The target is a phosphoribosyltransferase from *Rhodococcus*, possibly one domain of it.

Target sequence: MAERIGANGFSPQYIVAIQYGAFVPAAELAKHFRVPVLHVEVTLMSSGDVPVCTGVELRFDKELVAHSQIIVVDNTITTGKTLKMTLDEIGKVDGVDLVSCVVHRPSLNTPNYGSPDHLLFVSKKRVSPLLR

Starting binder, our first reference: MSIIEMVKDFAERVEEMSDEEIKQRLDELAETMKAQGMDVFAEVVQMMRGPPDKSDLKEFLQSLEYFLEQEQ

Predicted structure:
């Protein structure tokens, strides 16, 4: 998992985990890069088969990450809205350089709001944080 | 008791636990992880103190169990 990001020459100073599904993969990345984990709280509204993100809240001071390289991690992507809203919010901070990583995309989903920089798996079912 | 055994037991019993029991088990797990040099995972475990609903917590614990088994 982390080797692909490191091979591209990216050296993050923080791992930002989207609550809660990203916490184990975020810990793996943070151990590899030897950097802290921060997190984002999301608000989801479900009116169909797929929850839709309606809000994100950064659970850290924005000034902490100014002029930093950051990996943003989520476990699953469907429409891409959660990831897009998170990247947009963190991107407001001066000088940040963002890379996004998602563990899993269900094969029937098209992320119309945008795709992550790194996607590990495409599958029909949720898989524990397998990094194969 | 190993960290893997602590996580497995926690995941099996979480649906029976009160919020206070959950917080105590998270604290015990994090302290054991710190004692064994797993500071990053201890921090992530402490982030679960909110706590999420029990299904999200159980998924987290099962994911953590799976990860720890791969490290053996």
């Amino acid at each position: 998992m982390a080797e692909r990001i490191g091979a591209n020459g990216f050296s993050p100073q923080y791992i930002v985990a989207i609550q809660y599904g990203a916490f184990v993969p975020a810990a793996e990345l943070a151990k590899h890069f030897r950097v802290p984990v921060l997190h984002v709280e999301v608000t989801l509204m479900s009116s169909g088969d797929v929850p839709v993100c309606t809000g994100v809240e950064l659970r850290f001071d924005k000034e902490l990450v100014a002029h930093s390289q950051i990996i943003v991690v989520d476990n699953t992507i469907t429409t891409g809205k959660t990831l897009k809203m998170t990247l947009d919010e963190i991107g407001k901070v001066d000088g940040v350089d963002l890379v996004s990583c998602v563990v899993h995309r269900p094969s029937l989903n098209t992320p119309n709001y945008g795709s992550p920089d790194h996607l590990l798996f495409v599958s029909k079912k949720r898989v524990s944080p397998l990094l194969r | 008791m190993s960290i893997i055994e602590m996580v497995k037991d926690f995941a099996e019993r979480v649906e029976e636990m009160s919020d206070e029991e959950i917080k105590q088990r998270l604290d015990e797990l994090a302290e054991t992880m710190k004692a064994q040099g797993m500071d990053v995972f201890a921090e992530v475990v402490q982030m679960m103190r909110g706590p999420p609903d029990k299904s999200d917590l159980k998924e987290f614990l099962q994911s953590l169990e799976y990860f720890l088994e791969q490290e053996q």

All structures and effects here are computed, not measured: each effect rests on how a structure prediction model scores the interface.

### Variant 1: F41L, V44A, Y66F

Our first variant combines three mutations, F41L and V44A on the binder's helix 3 and Y66F on helix 4. Together they are predicted to impair binding severely. In the reference, Phe41 lies against the target's Ala27 and Glu28, Val44 against Phe23, Ala27 and Val37, and Tyr66 against Ser128 and Leu130. The variant has no reliably predicted pose, so there are no new contacts to read. Two of the three mutations shrink greasy side chains, which may cost too much packing, but the trial can't separate them.

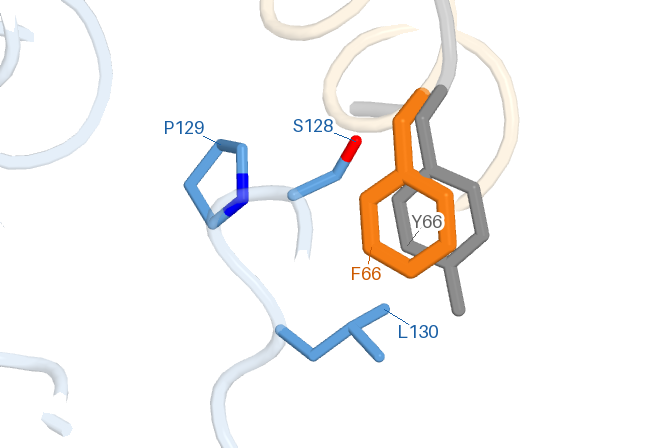
Y66F modelled on the reference's pose, with the old side chain in gray, the new one in orange and the target's Ser128, Pro129 and Leu130 in blue. Throughout, dashed lines are the polar contacts of just the one model drawn; the discussion ignores those that don't recur across predictions.

### Variant 2: V40K, V44W

Back to the reference, now with V40K and V44W, both on helix 3. This pair is computed to be highly unfavorable. Val40 normally rests on the target's Ala27, and Val44 reaches Phe23, Ala27 and Val37. Again the model settles on no dependable arrangement. A plausible reading is that this nonpolar patch suits neither a charged lysine nor a bulky tryptophan, though either mutation could be the main culprit.

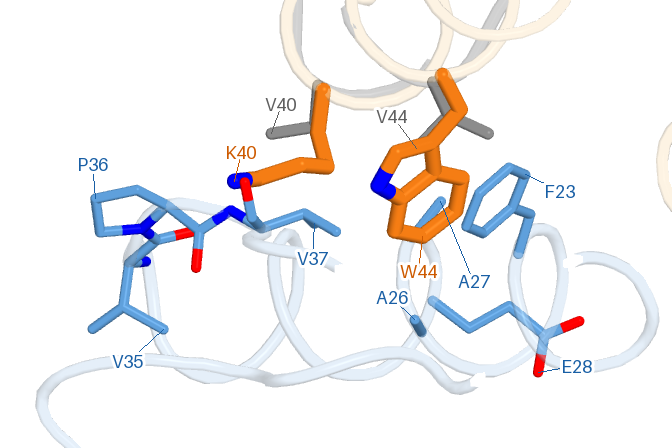
V40K and V44W modelled on the reference's pose, near the target's Phe23, Ala26, Ala27, Glu28, Val35, Pro36 and Val37.

### Variant 3: F67Y

Here is a single mutation, F67Y, on helix 4. It is predicted to improve binding, and the variant becomes the reference. Phe67 touches the target's Val24 and Glu28, and Tyr67 keeps both contacts. What changes is one hydroxyl group. The likely benefit is that tyrosine stays aromatic while offering a polar group to a neighborhood that includes charged residues.

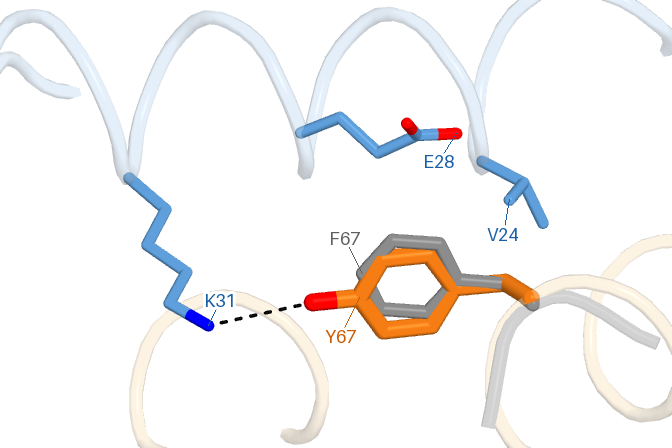
F67Y beside the target's Val24, Glu28 and Lys31.

### Variant 4: P52W, Q62M

Next come P52W, in the loop between helices 3 and 4, and Q62M, on helix 4. The pair is computed to be unfavorable, so the reference stays. Trp52 still contacts the target's Tyr20, as Pro52 did, and residue 62 has no steady contact either way. The differences lie elsewhere: Val44 gains Phe23, but Phe41 loses Glu28 and Met47 loses Phe23. Perhaps the larger tryptophan disturbs the neighboring packing.

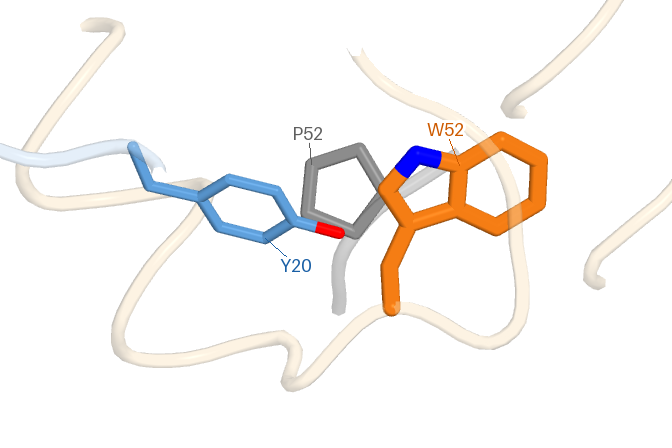
P52W at the target's Tyr20.

### Variant 5: F41Y, Q62R, E71D

This variant carries F41Y on helix 3, with Q62R and E71D on helix 4. As a set, they are predicted to impair binding. Tyr41 keeps the target's Ala27 but loses Glu28. Asp71 gives up the slight contact that Glu71 made with Lys31, and Arg62 finds no steady partner. Val44 does gain Phe23, evidently not enough to compensate. Aspartate's shorter side chain may explain the loss at 71, but the overall penalty can't be assigned to one mutation.

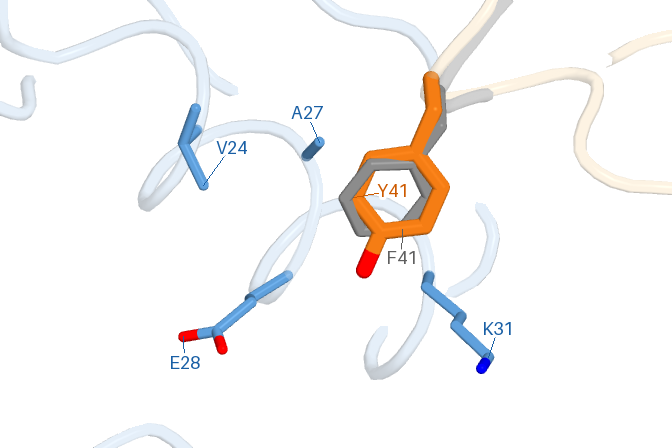
F41Y near the target's Val24, Ala27, Glu28 and Lys31.

### Variant 6: M47L, E59N, S63D

Now we take M47L on helix 3 with E59N and S63D on helix 4. The combination is computed to be favorable, and all three mutations go forward in the new reference. Leu47 keeps the target's Phe23 and His39 but drops Val37. Asn59 makes light contact with Arg126, where Glu59 had no steady contact, and Asp63 stays on Val24 as Ser63 did. Val44 also gains Phe23. Placing a negative charge at 63, in a region that includes Arg126, may help, but the three effects remain entangled.

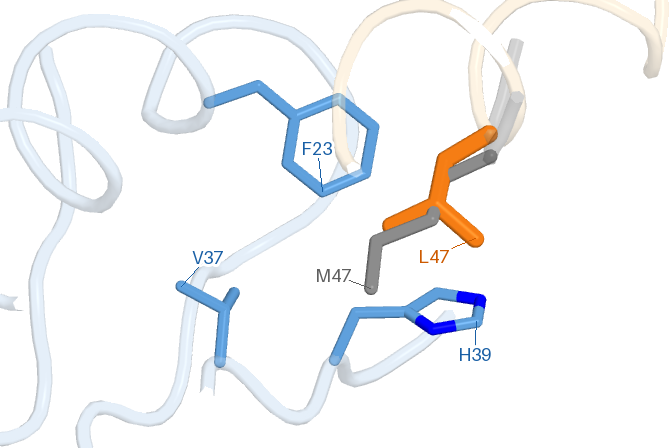
M47L against the target's Phe23, Val37 and His39.

### Variant 7: F41L, F60Y, L64A

F41L returns, this time with F60Y and L64A on helix 4. The trio is predicted to impair binding severely. In the reference, Phe41 covers the target's Ala27 and Glu28, Phe60 sits on Phe23 and Val24, and Leu64 lightly touches Val24. None of these contacts can be traced in the variant, whose pose is unreliable. Lost greasy bulk at 41 and 64, or a hydroxyl added beside nonpolar residues at 60, could each contribute.

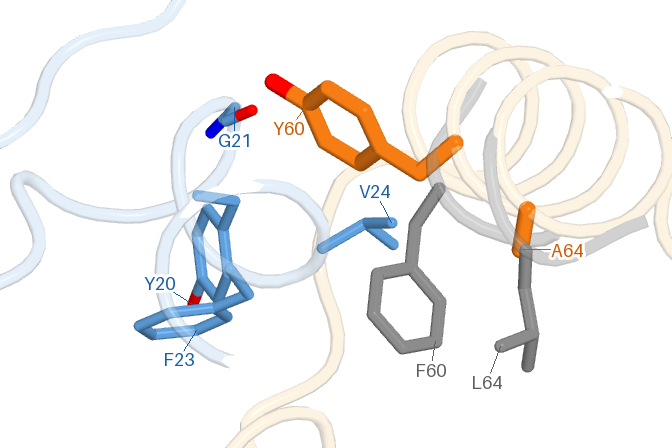
F60Y and L64A modelled on the reference's pose, near the target's Tyr20, Gly21, Phe23 and Val24.

### Variant 8: V44I, L47M, L64I

Three swaps among greasy side chains follow: V44I and L47M on helix 3, and L64I on helix 4. They are computed to be unfavorable together. Ile44 trades the target's Val37 for Val24, while Met47 regains Val37. Ile64 still only grazes Val24, and Phe41 loses Glu28. Polarity hardly changes here, so side-chain shape is the likelier issue, though the contacts give no clear verdict.

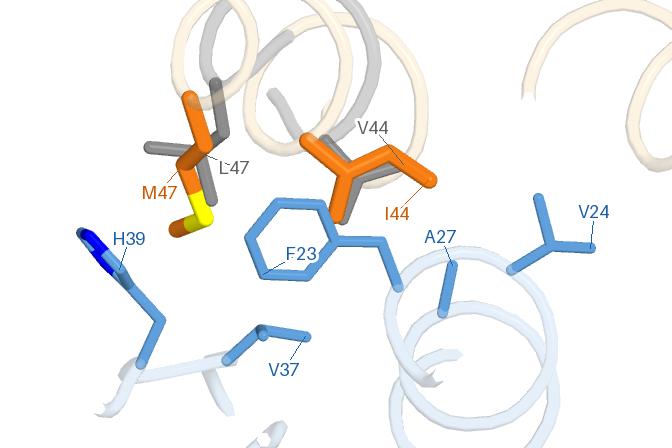
V44I and L47M among the target's Phe23, Val24, Ala27, Val37 and His39.

### Variant 9: F41E, E65L

F41E puts a negative charge on helix 3, and E65L removes one from helix 4. This pair is predicted to impair binding. Glu41 does form a salt bridge with the target's Lys31, but it abandons Ala27 and Glu28, and the binder's Glu71 loses its own salt bridge to that same lysine. Leu65 makes no steady contact. One charge pair seems merely to replace another, at the expense of aromatic packing.

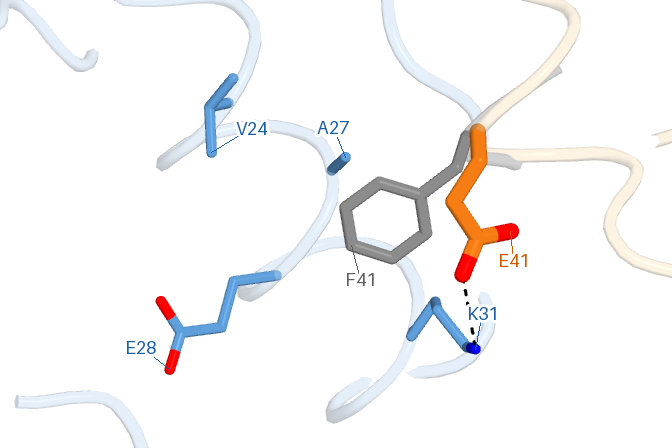
F41E near the target's Val24, Ala27, Glu28 and Lys31.

### Variant 10: F41M

This time position 41 changes alone, to methionine. F41M is computed to be highly unfavorable. Met41 stays on the target's Ala27 but loses Glu28. Nearby, the binder's Tyr67 gains Val24 yet loses its hydrogen bond to Lys31. Since nothing else was mutated, the penalty belongs to this swap. Methionine is greasy too, so the aromatic ring itself appears to matter.

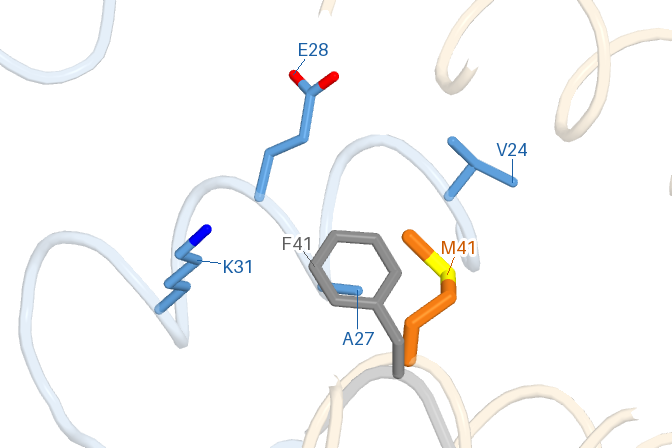
F41M near the target's Val24, Ala27, Glu28 and Lys31.

### Variant 11: M48I, Y67D

M48I is on helix 3 and Y67D on helix 4. Together they are predicted to impair binding. Ile48 retains both of Met48's contacts, the target's Tyr20 and Phe23. Asp67 touches Val24 and Glu28 but loses the hydrogen bond to Lys31, and its negative charge now sits close to Glu28's. The whole pose shifts, bringing Glu71 near Glu28 as well. Repulsion between like charges is a reasonable suspect.

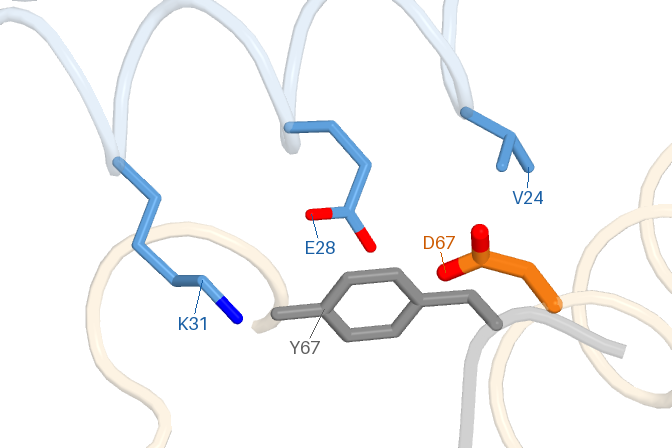
Y67D beside the target's Val24, Glu28 and Lys31.

### Variant 12: F41W, P52R

F41W tries the largest aromatic on helix 3, alongside P52R in the loop. The pair is computed to be highly unfavorable. The reference has Phe41 on the target's Ala27 and Glu28, and Pro52 on Tyr20; the variant yields no trustworthy pose. Tryptophan may be too large for the space phenylalanine fills, but P52R could be equally responsible.

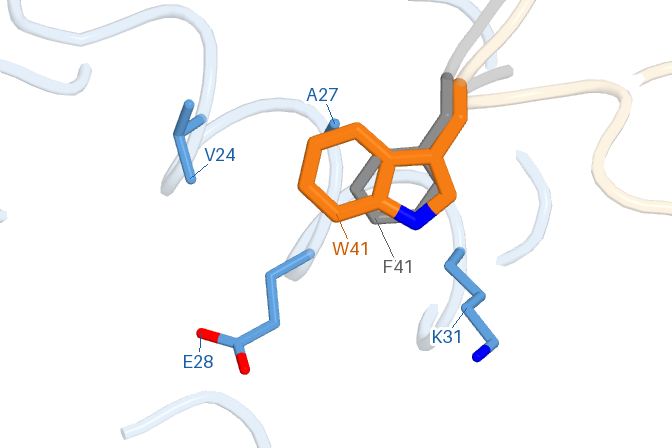
F41W near the target's Val24, Ala27, Glu28 and Lys31.

### Variant 13: Y66M

Y66M is a lone mutation on helix 4. It is predicted to leave binding about the same, and the reference is kept. Tyr66 only grazes the target's Pro129, and Met66 has no steady contact at all. So little was at stake here that losing it hardly registers.

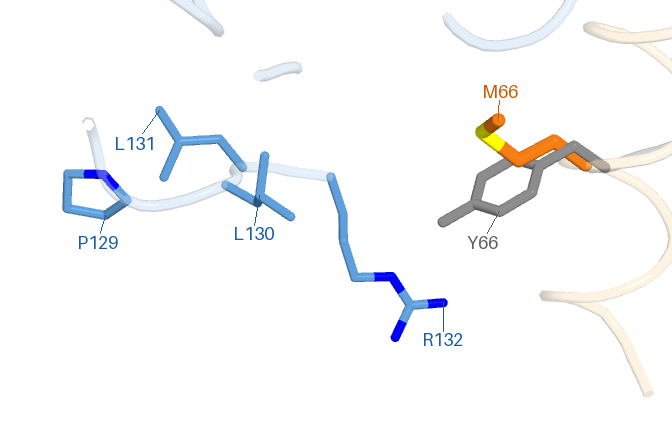
Y66M near the target's Pro129, Leu130, Leu131 and Arg132.

### Variant 14: L64K, Y66F

Still on helix 4, we combine L64K with Y66F. They are predicted to impair binding severely. Leu64 had a light touch on the target's Val24, and Tyr66 one on Pro129; no confident arrangement replaces them. A lysine charge beside nonpolar Val24 is a plausible problem, but the trial doesn't isolate it.

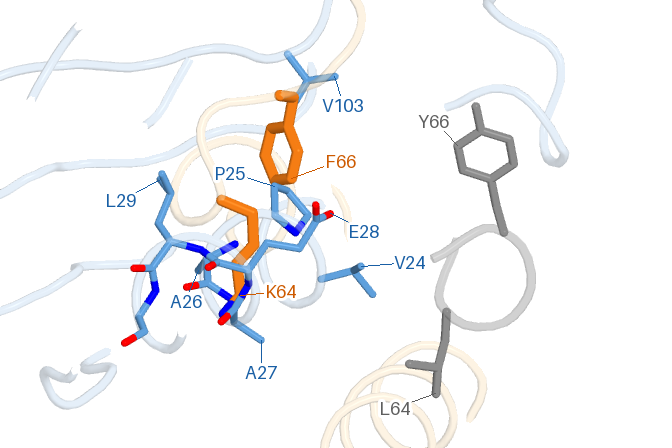
L64K and Y66F modelled on the reference's pose, near the target's Val24, Pro25, Ala26, Ala27, Glu28, Leu29, Ala30 and Val103.

### Variant 15: Y67F

Y67F takes helix 4 back to the starting residue at this position, and nothing else changes. It is computed to be unfavorable. Phe67 still packs against the target's Glu28, but the hydrogen bond to Lys31 is gone. With the ring retained, the missing hydroxyl is the natural explanation.

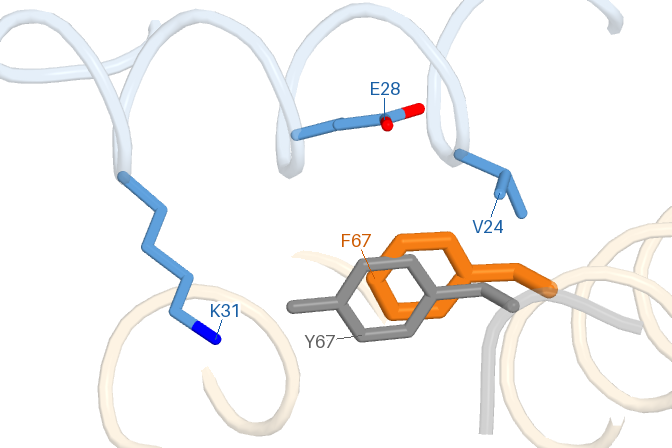
Y67F beside the target's Val24, Glu28 and Lys31.

### Variant 16: E43Q, D56E

E43Q, on helix 3, is paired with D56E, on helix 4. The pair is predicted to improve binding, and both mutations enter the reference. Glu43 barely met the target's Val37; Gln43's side chain hydrogen-bonds to that residue's backbone. Glu56 keeps Asp56's faint contact with Tyr20, while the binder's Pro51 gains a backbone hydrogen bond to Tyr20. Val44 loses Val37. The new hydrogen bonds probably outweigh that loss, though the two mutations were not tested apart.

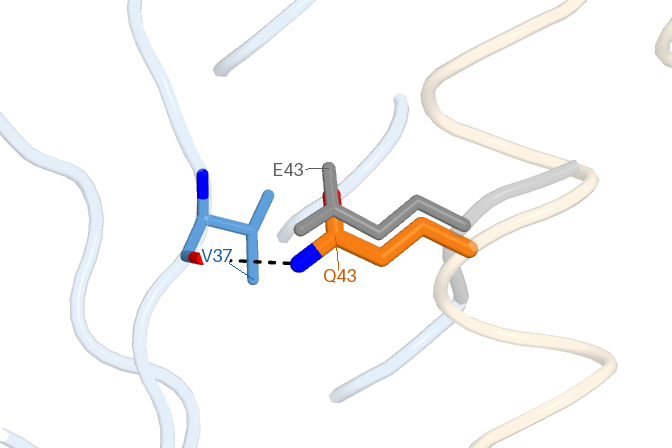
E43Q at the target's Val37.

### Where the design ends up

This last reference is the overall best, predicted to bind far better than the starting design. It carries E43Q, M47L, D56E, E59N, S63D and F67Y.

Final binder: MSIIEMVKDFAERVEEMSDEEIKQRLDELAETMKAQGMDVFAQVVQLMRGPPDKSELKNFLQDLEYYLEQEQ

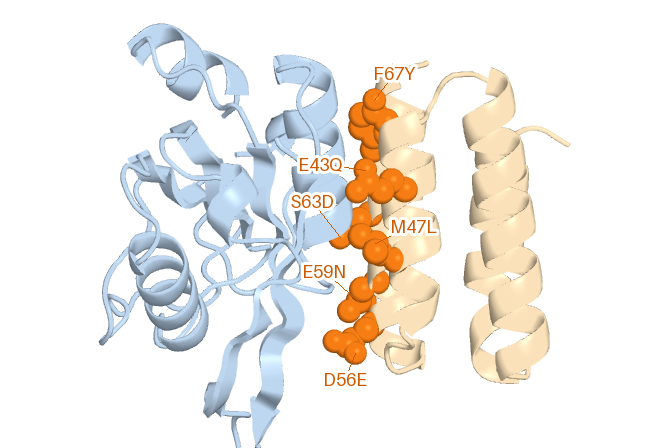
The whole final complex, with the target in pale blue, the binder in pale orange and the side chains that differ from the start as orange spheres.

### What this target wants from a binder

The predictions favor a greasy core on helix 3, with Val40, Phe41, Val44, Leu47 and Met48 covering the target's Phe23, Ala27 and their neighbors. Phe60 extends it on helix 4. Keep phenylalanine at 41: methionine alone is heavily penalized, and every variant with leucine, tyrosine, glutamate or tryptophan there also fares worse, though always alongside other mutations.

Around that core, polar groups need matching partners. Tyrosine at 67 has the clearest support, gaining over phenylalanine in both directions of the swap, with a hydrogen bond to the target's Lys31. Glu71 forms a salt bridge with that lysine, and Asp63 forms one with Arg126 in the final model. Gln43 bonds to Val37's backbone. The variants that introduced Asp63 and Gln43 improved, but neither mutation was tested alone.

Position 66 tolerates methionine, so it is a poor place to seek gains. Proline at 52 is worth keeping, with the caution that both replacements came in pairs. Be wary of lysine at 40 or 64, of large changes at 44, and of negative charge near the target's Glu28.